Substitutions in a minibinder against a Parapedobacter ECF sigma factor

The target is an RNA polymerase sigma-70 factor of the ECF subfamily, from Parapedobacter.

Target sequence: MQRNATLNDQMLMERLRKGDEVAFATLYDRYWPILFRQARRLLQDEDEIRDVLQDTFATLWEKAYTIEPTISLSAYLHALVRNRILNMFLRSKVKDKYLASLAHFSDQVEASADFAIREKQMAQRIEEEVNQLPEKMREVFELSRKDSLSYNEIAGKLHISQNTVKKQISNAIRQLRLKLGIF

Starting minibinder sequence: MTEEEKKRREELLEEALEKLKELKEKGELSDDEIVAAYNEYIAATGGDDDEDTIDVFFDAVFDYLA

The predicted pose of the binder on its target:
């Protein structure tokens, strides 16, 4: 974020705090394409992206007078968008669909309460899908999550750029989300 | 940027991610906590609040916590 761009955002935010709808529309038009591009790196469905962005801007409108001016508006909006997508991943229909599939399996087998459908855990399913990722994608993901290596350490260890590490991690997360949603 | 500055920024990033993970495990992670972590990171690194820094930080947050 350039200093000049931050100052302009600050003026628009001051007007927004007073309920200025034109300032809101200006900020919306400025940030929508930027945030859409960022969200598309994590979400395949453009309707889901639109919903995330609409919720983000609704939050901006509702909380404008409480936002601390300690970071740029750009950073604030990016945090909102990514947190909503994170929550979608962790508490999404993928998890609910998987659990519902387990419940249906229990009914169909007519097993007693000790038949072990409930012993299958979401964590175990996630681990199975991680093991099925393409080799390079899996390697980057595991170094990041299981070995707690930084992006720079991963880049150095694998002799690839940080941008490639970021891309592989994003692709791994997207593929896991898609595969877990099969249920 | 020197190799020493890169290592310091990575250490600070990892520290921020660990704090956010603890909050997530307690059920206390929120928009405000993520924003606060970014603010602390920028203050500690003396870094610019620019698009590259935003991308590195928030992608790392998502990837670490997802």
């Amino acid at each position: 974020m350039q200093r000049n761009a931050t100052l302009n955002d600050q003026m628009l935010m001051e007007r927004l705090r007073k309920g200025d709808e034109v300032a809101f529309a200006t900020l919306y038009d400025r940030y929508w394409p930027i945030l859409f591009r960022q969200a598309r790196r994590l979400l395949q469905d453009e309707d889901e992206i639109r919903d995330v962005l609409q919720d983000t801007f609704a939050t901006l409108w509702e909380k404008a007078y409480t936002i601390e001016p300690t970071i740029s508006l750009s950073a604030y909006l990016h945090a909102l968008v990514r947190n909503r997508i994170l929550n979608m991943f962790l508490r999404s229909k993928v998890k609910d669909k998987y659990l519902a599939s387990l419940a249906h399996f229990s009914d169909q087998v007519e097993a007693s309460a000790d038949f072990a459908i409930r012993e299958k855990q979401m964590a175990q399913r996630i681990e199975e899908e991680v093991n099925q990722l393409p080799e390079k994608m899996r390697e980057v993901f595991e170094l990041s999550r299981k070995d707690s290596l930084s992006y720079n350490e991963i880049a150095g260890k694998l002799h690839i750029s940080q941008n490639t590490v970021k891309k592989q991690i994003s692709n791994a997360i997207r593929q896991l989300r898609l595969k877990l949603g099969i249920f | 940027m020197t190799e020493e500055e890169k290592k310091r920024r990575e250490e600070l990033l990892e520290e921020a991610l660990e704090k956010l993970k603890e909050l997530k495990e307690k059920g206390e992670l929120s928009d405000d906590e993520i924003v606060a972590a970014y603010n602390e990171y920028i203050a500690a690194t003396g870094g610019d609040d620019d698009e590259d820094t935003i991308d590195v930080f928030f992608d790392a947050v998502f990837d670490y916590l997802a």

All structures and binding outcomes described here are computed predictions, not measurements.

The first candidate, K24->Y + S30->H + D49->L + D50->A, is predicted to bind far more weakly than the starting design. Binder D49, in the loop before helix 3, hydrogen-bonds to target S72, while K24 and S30 only graze the target and D50 makes no lasting contact. A leucine side chain cannot hydrogen-bond, which may contribute, but the candidate cannot be placed reliably on the target.

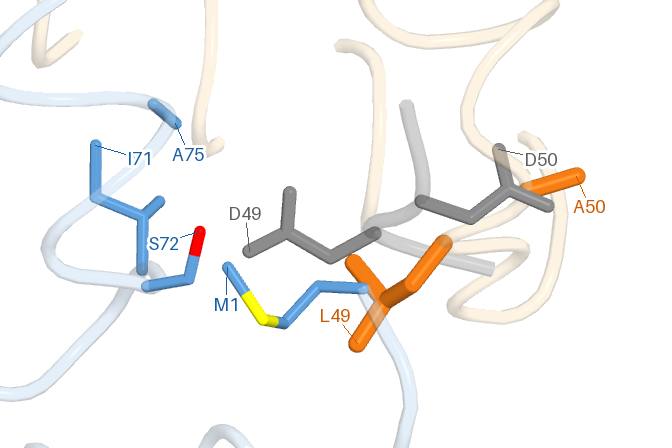
D49->L + D50->A overlaid on the earlier pose near target I71, S72 and A75, with old side chains gray, new ones orange and target residues blue. Each close-up shows one of several predicted models, with close polar atoms joined by dashes; some don't hold up in repeat predictions, and the text doesn't count them.

D59->S + D63->N, in helix 3, is predicted to be strongly deleterious. Binder D59 forms salt bridges with target R41 and R82, whereas D63 only brushes target Y151 and I173. No dependable binding mode emerges for the candidate. Serine is short and uncharged, so losing the arginine pairing is the likelier cause.

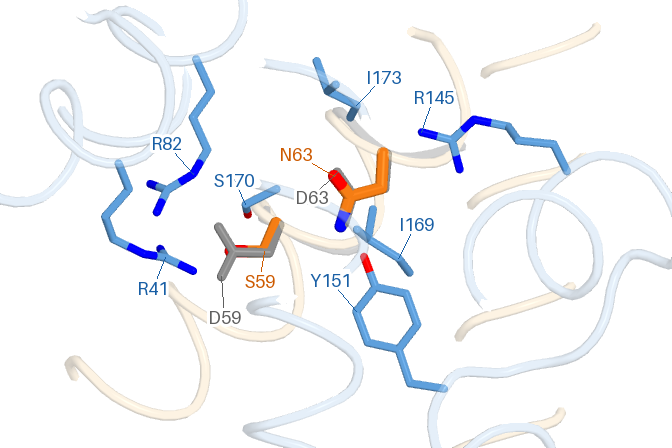
D59->S + D63->N overlaid on the earlier pose, with target R41, R82, Y151 and I173.

I54->M + D63->L + L65->S + A66->P is predicted to weaken binding greatly. In helix 3, binder I54 rests against target S74, A75 and H78, and binder L65 against target L86. Serine gives up a hydrophobic side chain, methionine is longer and more flexible than isoleucine, and proline may disturb the helix end. The modelled complex is too uncertain to distinguish these possibilities.

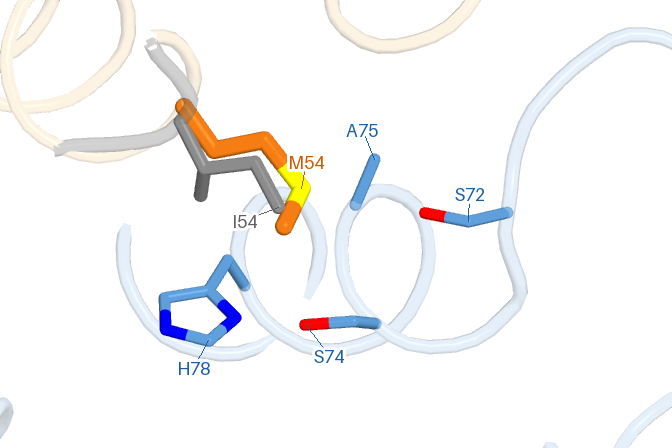
I54->M overlaid on the earlier pose, with target S74, A75 and H78.

For I54->D + F58->N, much weaker binding is predicted. Together, binder I54 and F58 cover target S74, A75, H78, A79 and R82, along one face of a helix. The alanines there offer no side-chain partners for aspartate or asparagine, so burying these polar groups is probably costly, consistent with the candidate finding no convincing position.

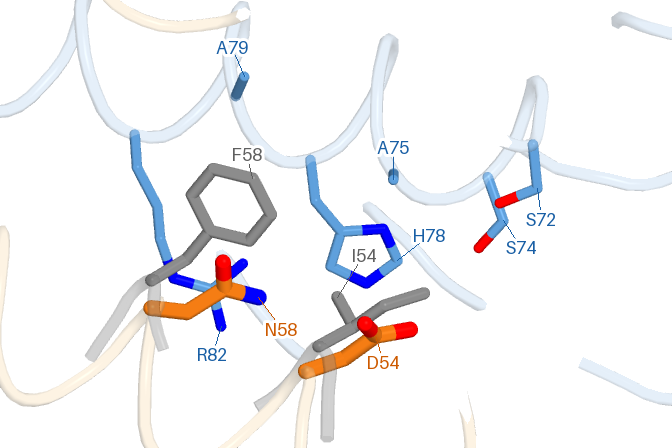
I54->D + F58->N overlaid on the earlier pose, with target A75, H78, A79 and R82.

E14->D + K24->Q + I54->V + V56->E is predicted to strengthen binding and replaces the starting design as the incumbent. In helix 1, where E14 had no stable partner, D14 hydrogen-bonds to target S150, Q162 and the backbone of N152. Binder E10 and L17 also gain contacts, with target Q162 and Y151 respectively. The smaller V54 still meets target A75 and H78, Q24 remains peripheral, and E56 stays out of the interface, while binder D49 loses its packing against target S72. The engagement of helix 1 plausibly explains the gain, although no substitution is isolated.

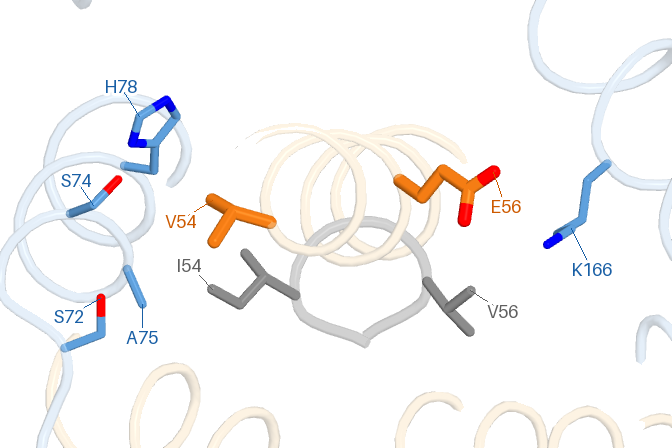
I54->V + V56->E, with target S74, A75, H78 and K166.

L17->W + Y64->H is predicted to bind more weakly than this incumbent. Binder L17 in helix 1 and Y64 in helix 3 both lie against target Y151, and neither replacement keeps a steady contact. The binder shifts, gaining a salt bridge from its E28 to target R91 but releasing target Q162 and K166. The new contacts apparently do not make up for those lost.

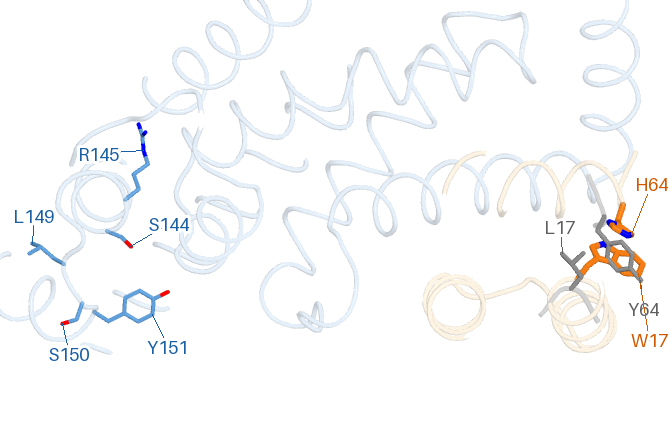
L17->W + Y64->H, with target R145, S150 and Y151.

R9->K + D14->E + Q24->K + D31->P is predicted to be highly deleterious. It reverses the inherited substitutions at 14 and 24, lengthening the side chain that hydrogen-bonds to target S150 and Q162. In helix 2 it also removes the carboxylate that pairs binder D31 with target N83 and R84. Without a trustworthy complex, the loss cannot be assigned to any one change.

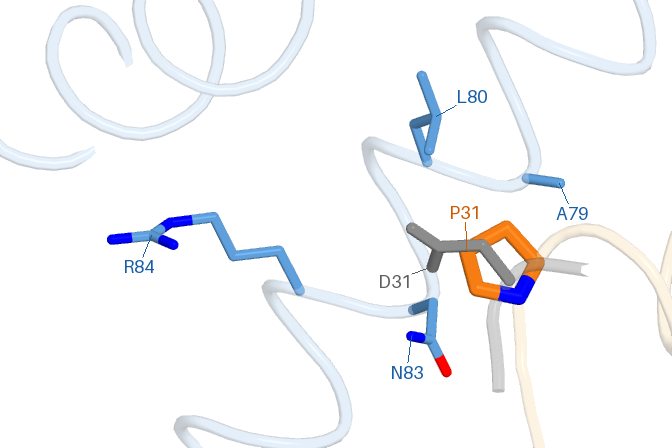
D31->P, with target A79, L80, N83 and R84.

D14->L + V54->K + D59->L + Y64->D is predicted to weaken binding severely. The binder adopts a different pose, in which L14 and D64 have no stable partners. Binder L59 lies against target R145 and I173, its former salt bridges gone, and K54 leaves target A75 and H78 to sit near the like charge of target R177. Exchanging charged and hydrophobic side chains at these positions probably spoils the match to the original site.

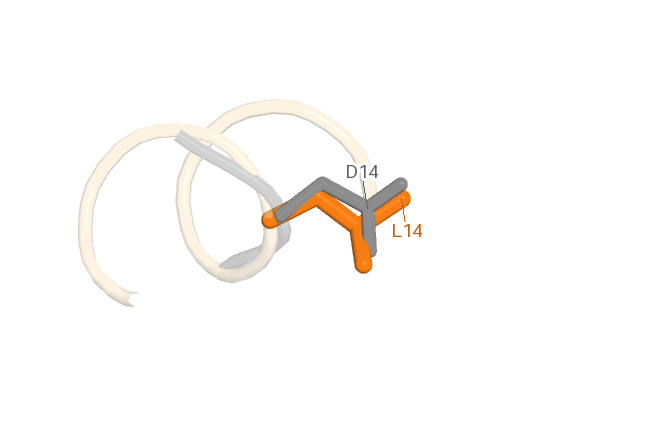
D14->L, with the old binder overlaid on the new pose and no target residue near enough to draw.

With E18->V + E51->Y + D59->N + Y64->W, binding is predicted to be far weaker. In the incumbent, E18 touches target S150, Y64 touches target Y151, and E51 has no regular partner. The candidate's own contacts are unresolved. Asparagine keeps roughly the shape of D59 without its charge, suggesting that charge matters beside target R41 and R82, though the other substitutions may contribute.

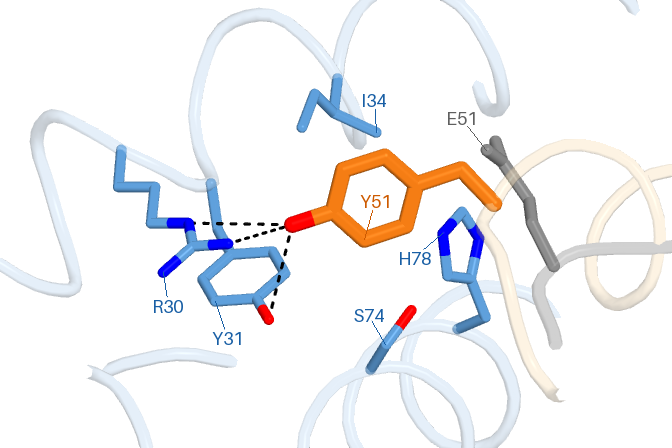
E51->Y, with target Y31, I34, S74 and H78.

E10->R + A66->S is predicted to be strongly deleterious. Binder E10 makes backbone hydrogen bonds with target N152 and Q162, whereas R10 holds no contact. As the pose shifts, binder L13, D14 and L17 also lose interactions with target K166, N152 and Y151, respectively. The terminal S66 meets target F89 just as alanine does, so the charge reversal in helix 1 is the more probable cause.

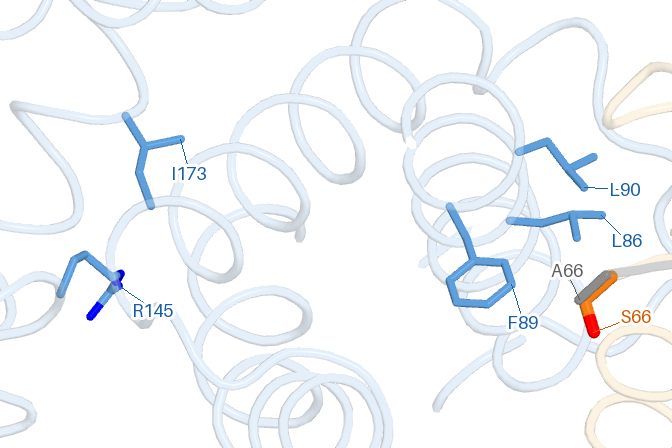
A66->S, with target L86, F89 and L90.

L17->Q + K21->L is predicted to bind more tightly and becomes the incumbent. Binder Q17 trades leucine's contact with target Y151 for hydrogen bonds to target K167 and N171, and L21 settles against target R174, where lysine had no stable contact. The pose shifts, so that binder E10 releases target Q162, binder D14 meets target K167, and binder E25 forms a salt bridge with target R174. Leucine can lie along an arginine's aliphatic stem without the repulsion a lysine would bring, and glutamine suits polar neighbours, so either or both may help.

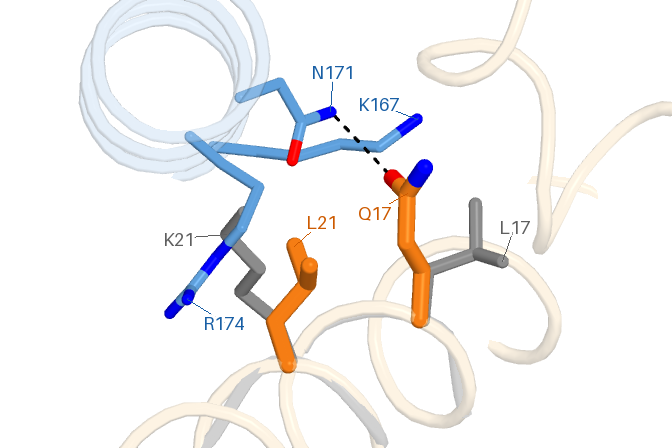
L17->Q + K21->L near target K167, N171 and R174, with the old binder overlaid on the new pose.

Q17->G + E25->K + D31->E + F62->W is predicted to weaken binding greatly. Binder G17 loses the hydrogen bonds to target K167 and N171, and in the shifted pose neither K25 nor L21 holds target R174. Binder E31 keeps a hydrogen bond to target N83 but not the salt bridge to R84. In helix 3, W62 reaches beyond target R82 to L42, I85, L86 and F89, yet this broader packing seems unable to offset the losses.

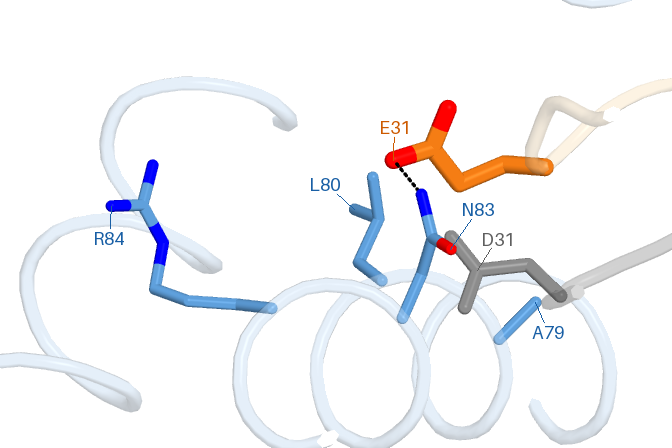
D31->E, with target A79, L80, N83 and R84.

D31->P + I42->L is predicted to be beneficial, and both substitutions are carried forward. Binder P31 sits against target L80 and N83, giving up aspartate's hydrogen bond and salt bridge, while position 42 stays clear of the target. Binder Y38 gains contact with target S72, and binder V54 loses contact with target S74. These contacts do not readily explain the gain. Proline is often favorable in the first turn of a helix and may stiffen helix 2, or L42 may adjust the binder's own packing. The result also suggests that proline alone does not account for the earlier loss involving D31->P.

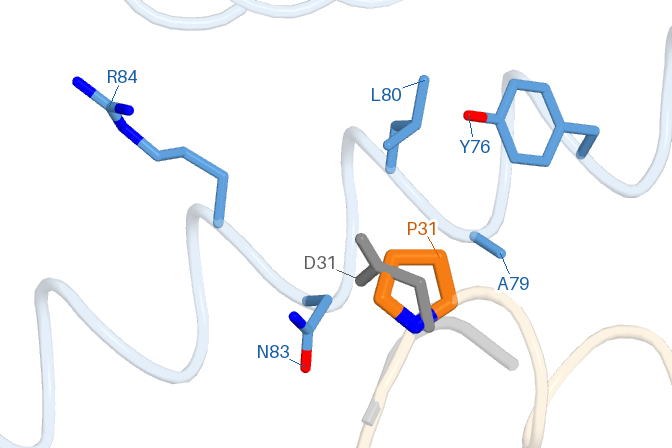
D31->P, with target Y76, L80, N83 and R84.

Q24->M + E25->K + F58->V + D59->P is predicted to bind far more weakly than the new incumbent. Before the change, binder Q24 touches target L90, E25 no longer has a steady partner, F58 spans target A75, H78, A79 and R82, and D59 pairs with target R41 and R82. The candidate has no well-defined placement. Valine probably covers too little of the F58 site, and a proline within helix 3 removes the charge and may kink the backbone.

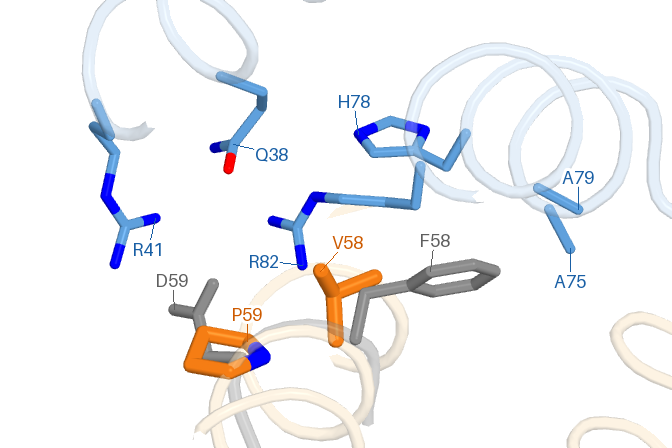
F58->V + D59->P overlaid on the earlier pose, with target R41, A75, H78, A79 and R82.

I34->A + E51->Y is predicted to be highly deleterious. Binder I34, in helix 2, fits against target A79 and N83, whereas alanine scarcely reaches A79. At the start of helix 3, binder E51 touches target I34 and hydrogen-bonds to target S74; tyrosine adds packing with target Q2 and Y31 but loses that bond. The pose shifts, and even a new salt bridge from binder D55 to target R41 appears not to compensate.

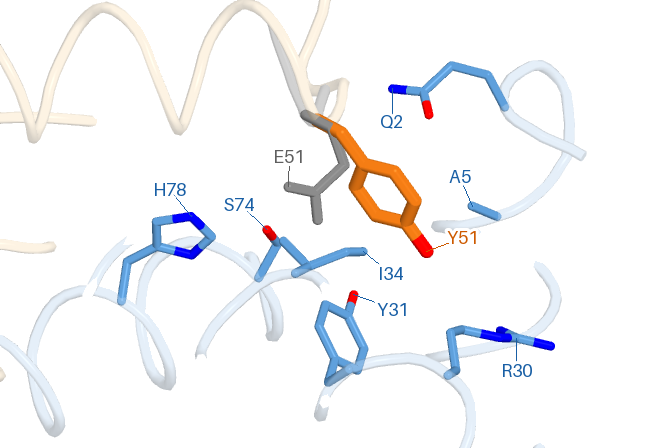
E51->Y, with target Q2, Y31, I34 and S74.

E25->R + D59->E is predicted to weaken binding. Binder position 25 has no stable contact before or after. In a shifted pose, binder E59 keeps the salt bridge to target R41 but loses the one to R82. Since the charge at 59 is unchanged, the shorter aspartate may be better placed to reach both arginines, although an effect of R25 cannot be excluded.

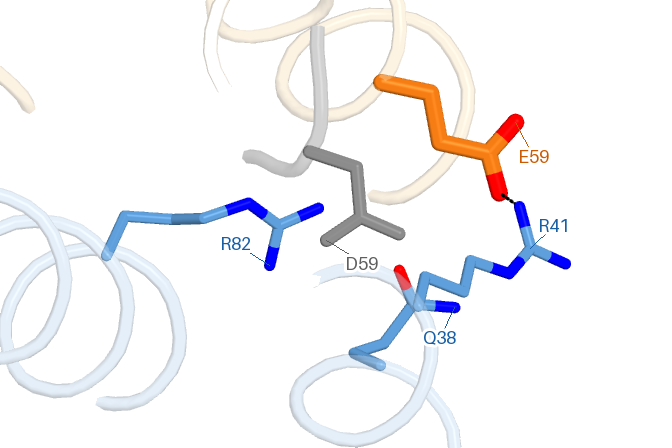
D59->E, with target Q38, R41 and R82.

The best design overall is the incumbent established by D31->P + I42->L. Relative to the start it carries E14->D + L17->Q + K21->L + K24->Q + D31->P + I42->L + I54->V + V56->E, and it is predicted to bind far more tightly, with a confidently modelled interface.

Final minibinder sequence: MTEEEKKRREELLDEAQEKLLELQEKGELSPDEIVAAYNEYLAATGGDDDEDTVDEFFDAVFDYLA

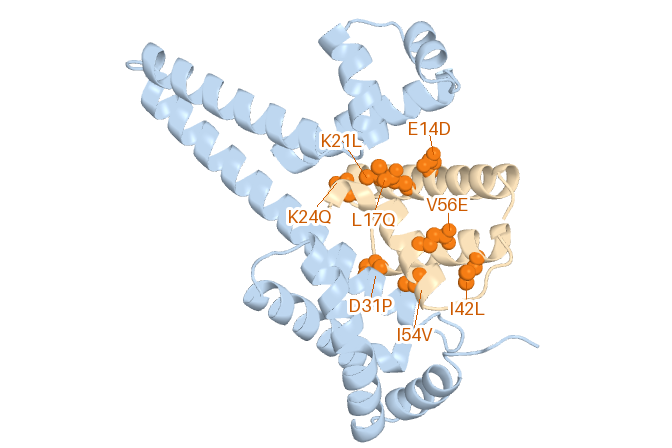
The whole final complex, with the target pale blue, the binder pale orange and side chains that differ from the start as orange spheres.

The predictions favor a binder that covers the target surface from I71 to N83 with hydrophobic side chains: P31, I34, V35 and Y38 from binder helix 2, and a compact V54 and aromatic F58 from helix 3. Around this patch they favor acidic binder residues, with D49 hydrogen-bonding to target S72, E51 to target S74, and D59 bridging target R41 and R82. Further out, the interface is extended by an aliphatic L21 on target R174, an uncharged Q24 on target L90, an aromatic Y64 on target Q175 and L178, and an aliphatic L65 on target L42, L86 and F89. Binder D14 and Q17 arrive with predicted gains, but their hydrogen bonds are not among the final contacts.

The predictions disfavor candidates that put polar side chains at binder positions 54 and 58, shrink binder I34 or F58, or replace D59, even with glutamate. Larger aromatics at 51 or 62 add packing without rescuing their candidates, and proline appears acceptable at the start of helix 2 but not within helix 3. Because every candidate combines substitutions, these preferences for individual positions remain inferences.